# Side-chain recognition between a minibinder and a DUF86 domain-containing protein

The target was a DUF86 domain-containing protein.

Target sequence: MKKERTCKMFIEDIIVSINKIEEYIKDFSYEKFNSNEMVVDAVIRNFEIIGEAVNNIPKEIHDKDNNIPWKEMKGLRNMVLHEYFGIDKSIIWEIANKDLAEVKPKIKLLLKSLK

Starting minibinder: SKTLYDRVVDAIKDVFERKMTELGKYNPEDPLSLFSPEEKVLFLQALQEIMEYFDDIEDEGIELTDEEIEAAIEEFFEEFIEKLKELQ

All structures were modelled, and whether a mutation strengthened, weakened or maintained binding was decided by computation rather than measurement.

## 1. F43I/D55K/D59N

The binder mutations F43I/D55K/D59N produced a large predicted loss against the starting design. F43 had rested against target F85, while D55 and D59 had formed salt bridges with target R77 and K74, respectively. The mutant could not be placed reliably, but reversing one acidic charge and removing another plausibly spoiled the match to this basic patch.

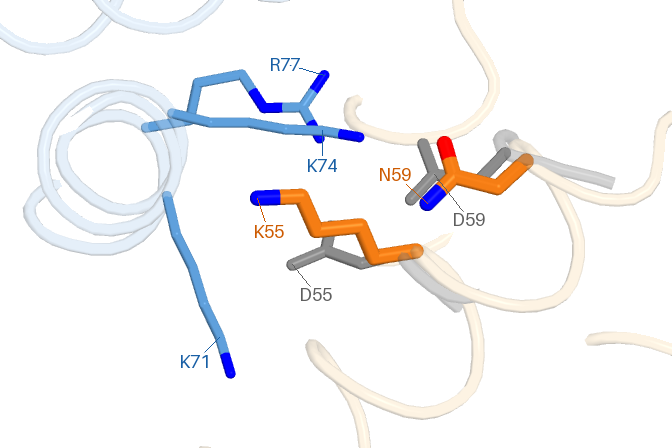
D55K and D59N overlaid on the earlier design's pose near target K71, K74 and R77, with old side chains gray, new ones orange and target residues blue. Dashes in these pictures mark polar contacts in a single prediction; a bond that most other predictions lack is treated as absent in the text.

## 2. Y5D/L32Y

Y5D/L32Y was a far poorer predicted binder than the starting design. Y5, in the binder's first helix, had lain against target R77 and hydrogen-bonded to its backbone; L32, in a loop, had touched target F85 and I87. No dependable pose emerged. Aspartate offers little nonpolar surface and tyrosine may have crowded the leucine's site, but the two effects could not be separated.

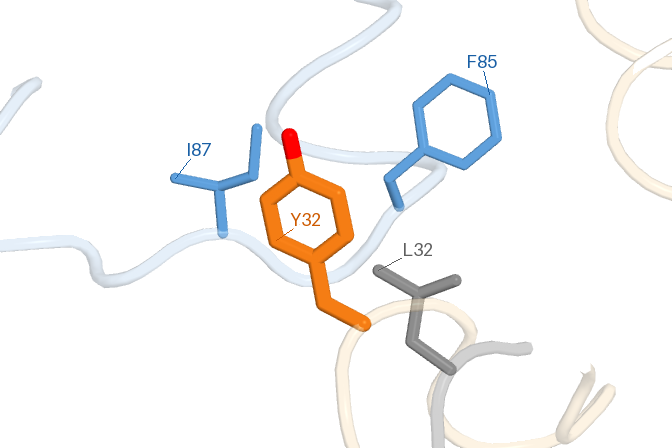
L32Y beside target F85 and I87.

## 3. Y5M/L44I

Y5M/L44I gave a predicted gain and became the running best. M5 lost the tyrosine's hydrogen bond but still lay against target R77, and I44, in the second helix, preserved the leucine's contact with target I87. The hydrogen bond thus appeared dispensable. Flexible methionine may suit arginine's aliphatic stem, although the contacts did not reveal which mutation helped.

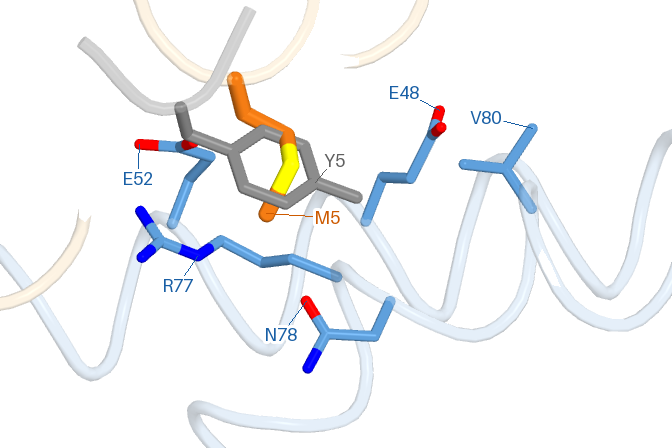
Y5M among target E48, E52, R77, N78 and V80.

## 4. D6E/I57V

D6E/I57V was predicted to be beneficial, and both mutations joined the running best. Binder D6 had sat near the like charge of target E48. E6 remained near it but also formed a salt bridge with target R45, presumably through its extra methylene of reach. Binder position 57 made no persistent target contact with either residue, so the bridge was the likelier explanation, though it was not tested alone.

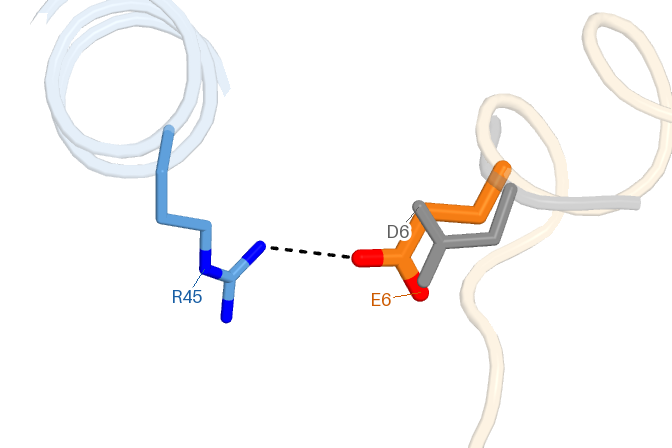
D6E beside target R45.

## 5. L32S/I44Y

A large predicted loss followed L32S/I44Y. Binder S32 hydrogen-bonded to the backbone of target F85 but gave up the leucine's nonpolar contacts with F85 and I87. Y44 still touched target I87, as isoleucine had. The new hydrogen bond may have been poor compensation for the lost hydrophobic surface, or the tyrosine may have been too bulky.

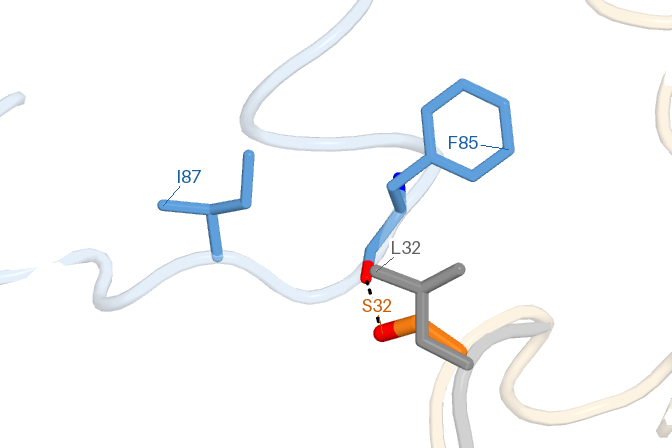
L32S beside target F85 and I87.

## 6. L47E/D59N

L47E/D59N was predicted to be deleterious. In the binder's second helix, L47 had touched target F85, whereas E47 lay against target L81, and binder M51 lost its own contact with L81. N59 reduced the salt bridge with target K74 to a hydrogen bond, although binder D55 now paired with that lysine. A carboxylate among nonpolar side chains probably carried a desolvation cost, to which the weaker pairing at 59 may have added.

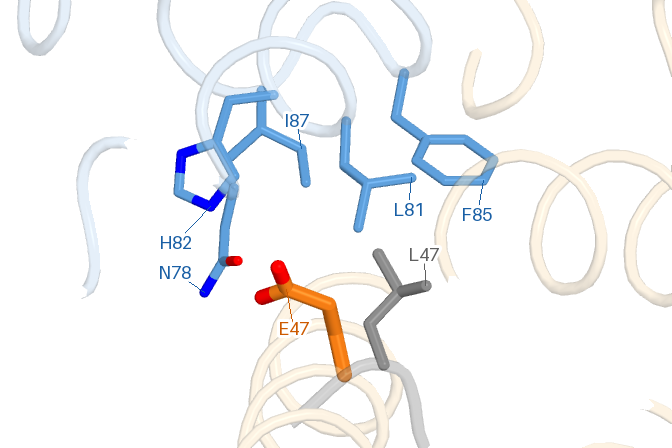
L47E among target N78, L81, H82, F85 and I87.

## 7. M5D/L32I/F43V

M5D/L32I/F43V bound far more poorly than the running best in the prediction. Binder M5 had covered target R77, and both L32 and F43 had met target F85 and I87. The mutant's pose was too uncertain to interpret. Shrinking positions 5 and 43 while changing the branching at 32 plausibly loosened both regions at once.

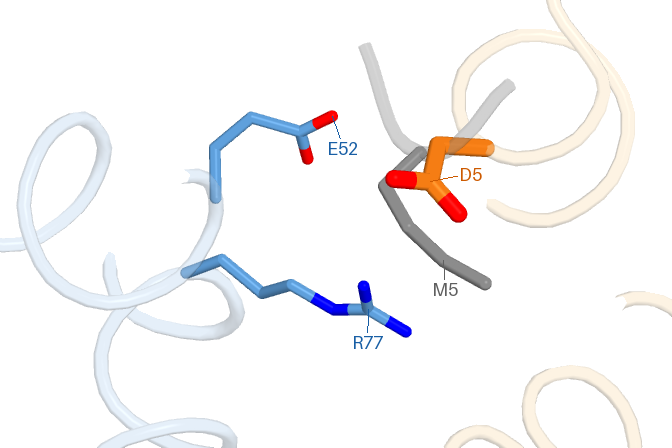
M5D near target E52 and R77.

## 8. M51W/E58Q

For M51W/E58Q, the predicted loss was large. Binder M51 had fitted against target N78 and L81. E58, on the same helix and near the like charge of target E52, had hydrogen-bonded to target N55 and formed a salt bridge with R77. Without a trustworthy pose the cause remained open: a rigid indole might not fit the methionine's space, and glutamine cannot form a salt bridge.

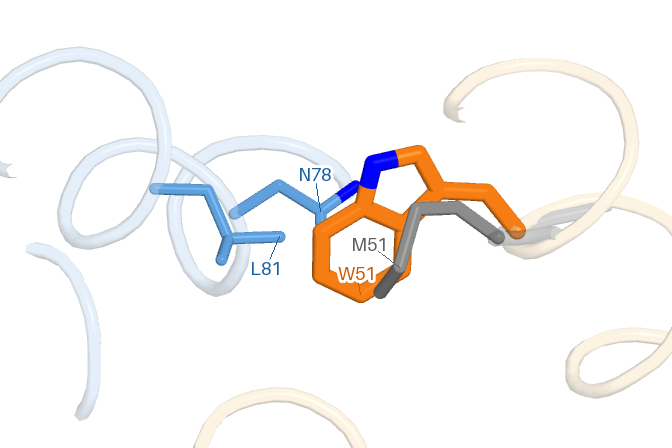
M51W overlaid on the earlier design's pose beside target N78 and L81.

## 9. E58S/D59E

E58S/D59E was predicted to be strongly deleterious. Binder S58 only grazed target N55, losing the glutamate's hydrogen bond to it and the salt bridge with target R77. E59 retained the aspartate's bridge to target K74. The contacts therefore pointed to position 58, where reach and charge seemed to outweigh any repulsion from target E52.

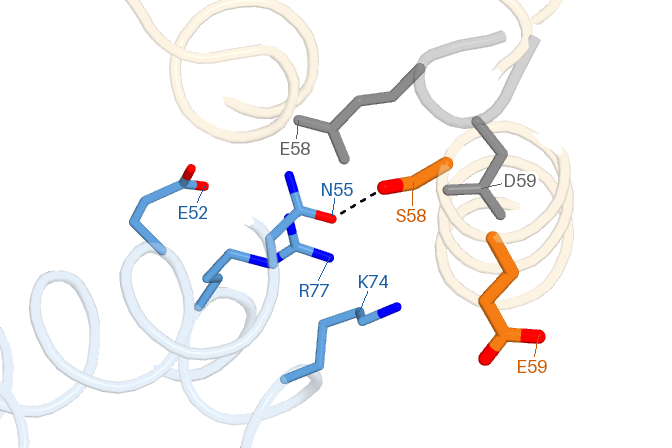
E58S and D59E near target E52, N55, K74 and R77.

## 10. E6H/I12L/P31A

E6H/I12L/P31A was a much poorer predicted binder. H6 lost the salt bridge with target R45 and merely brushed target E48. In the binder's loop, A31 kept the proline's contact with target F85 but not with Y84. L12 touched target L81 and F85 as isoleucine had, and binder L47 gained contact with L81. The lost bridge and the smaller, less rigid loop residue were both plausible causes.

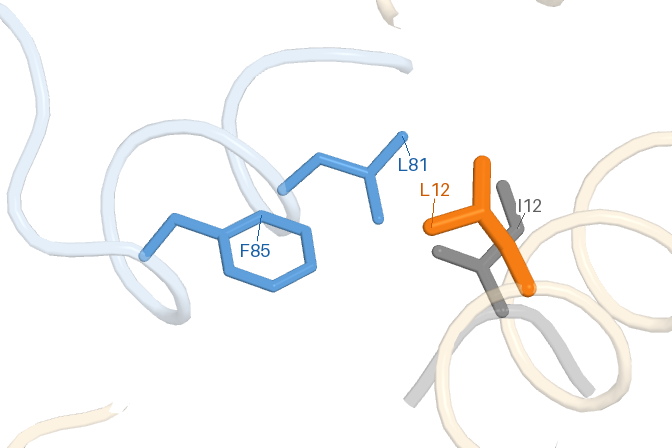
I12L beside target L81 and F85.

## 11. E6L/F43W

E6L/F43W led to a predicted loss. Binder L6 had no lasting target contact in place of the bridge to R45, and W43 touched target F85 but no longer I87. Binder K13 and L47 both gained contact with target L81, evidently without making up the difference. Either the missing charge or the larger ring could have been responsible.

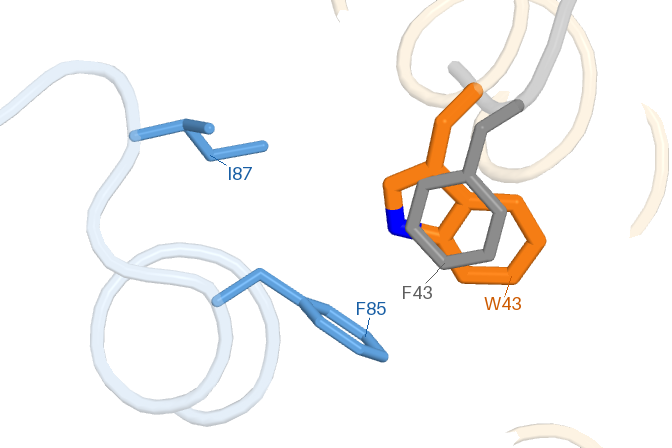
F43W beside target F85 and I87.

## 12. E6P/D55G

The prediction for E6P/D55G was a large loss. Binder P6 lay against target E52 instead of pairing with R45, and G55 abandoned the salt bridge with target R77. Binder T3 also lost contact with target E52, and binder E58 no longer sat near that residue. Besides removing charges, proline and glycine both tend to destabilize helices, which may have compounded the damage.

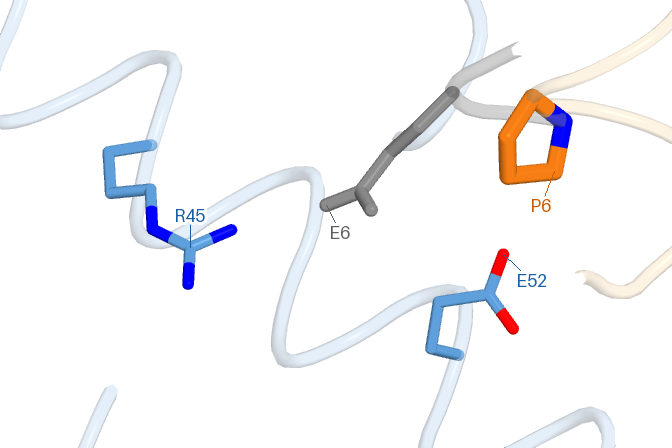
E6P near target R45 and E52.

## 13. P31S/D55E

P31S/D55E was a poorer predicted binder than the running best. Binder S31, like alanine earlier, touched target F85 but lost Y84, while E55 preserved the salt bridge with target R77. This suggested that the proline ring helped by spanning both aromatic residues, although a cost from the longer acid could not be excluded.

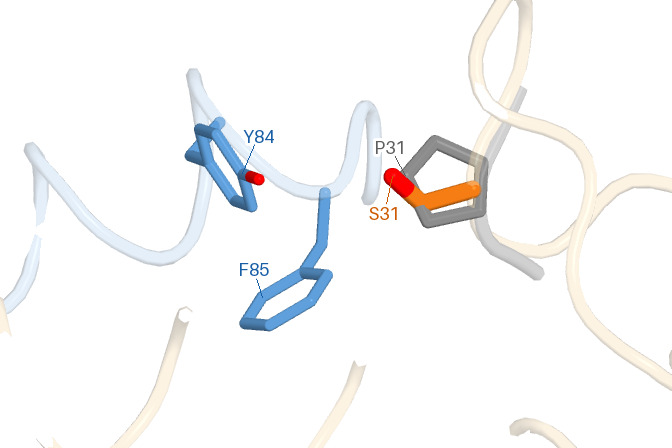
P31S beside target Y84 and F85.

## 14. K13I/D14E/D56E

K13I/D14E/D56E was predicted to be neutral and was not carried forward. In the binder's first helix, I13 kept the lysine's contact with target Y84 and added L81, while binder E17 gained a hydrogen bond to Y84. Binder positions 14 and 56 did not engage the target before or after. The added contacts brought no net predicted benefit.

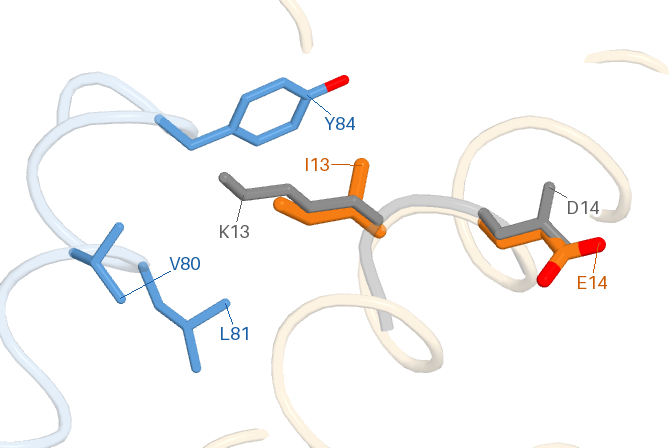
K13I and D14E with target V80, L81 and Y84.

## 15. V41A/Q45E/E75A

V41A/Q45E/E75A yielded a predicted gain and became the running best. Positions 41 and 45 lay in the binder's second helix and 75 in its third, and none made a sustained target contact with either residue. The contacts thus did not explain the result; an indirect effect on the binder's helices was possible.

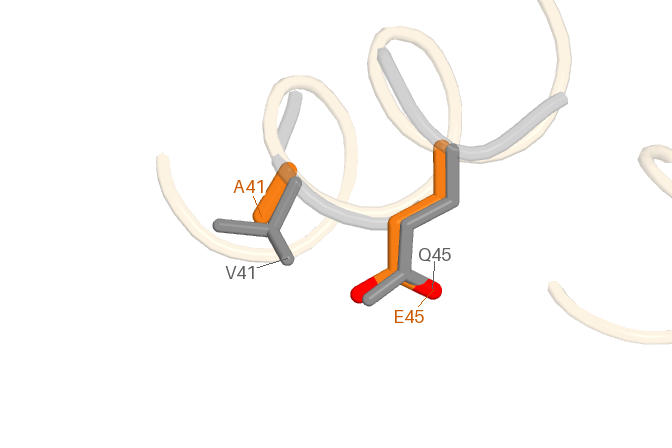
V41A and Q45E, with no target residue close enough to be drawn.

## 16. K13Y/L32M/I44Y

K13Y/L32M/I44Y caused a large predicted loss. Binder Y13 extended the lysine's contact with target Y84 to L81 and F85, but binder Y26 lost its hydrogen bond to Y84. M32 kept target F85 and lost I87, which Y44 still touched. Added aromatic bulk may have disturbed the fit around these residues, though no single mutation could be blamed.

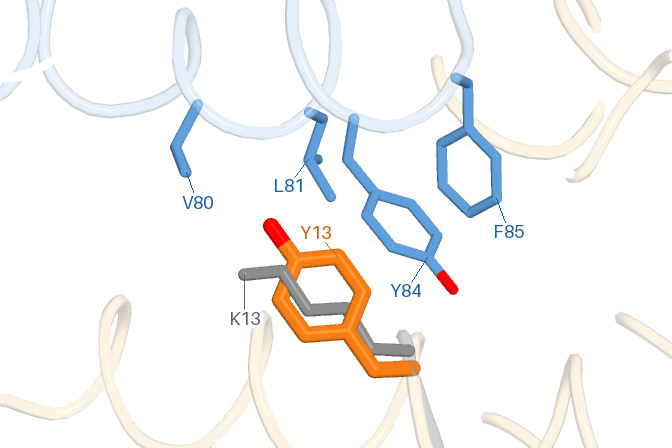
K13Y among target V80, L81, Y84 and F85.

## The final design

The best design overall was mutant 15, carrying Y5M/D6E/V41A/L44I/Q45E/I57V/E75A. It was a far better predicted binder than the starting design, and its interface was modelled with confidence.

Final minibinder: SKTLMERVVDAIKDVFERKMTELGKYNPEDPLSLFSPEEKALFIEALQEIMEYFDDVEDEGIELTDEEIEAAIEAFFEEFIEKLKELQ

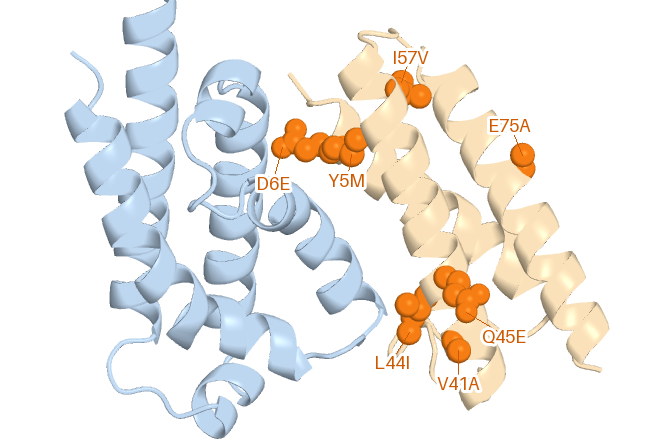
The final complex, with the target pale blue, the binder pale orange and side chains that differ from the start as orange spheres.

## What the target wants from a binder

The predictions favored a close-fitting nonpolar surface over target V80, L81, Y84, F85 and I87. Binder V9, I12, F16, F43, I44, L47 and M51 supplied it from the helices, and P31 and L32 from the loop. K13 and Y26 also engaged target Y84, and isoleucine was tolerated at 13. Every mutant that replaced P31, L32 or F43 was a poorer predicted binder, though each carried other mutations too.

At target K74 and R77, the predictions favored acidic residues at binder positions 55, 58 and 59, with E58 also reaching target N55 and M5 lying against R77. Glutamate was the preferred residue at binder position 6, although its bridge to target R45 was not among the final model's contacts.

The changes to avoid, judging from these combined mutants, were removing or reversing those acidic charges, placing an acid at 5 or 47, adding aromatic bulk at 32, 43, 44 or 51, and putting proline or glycine in the contacting helices. Extra contacts alone did not ensure a predicted gain.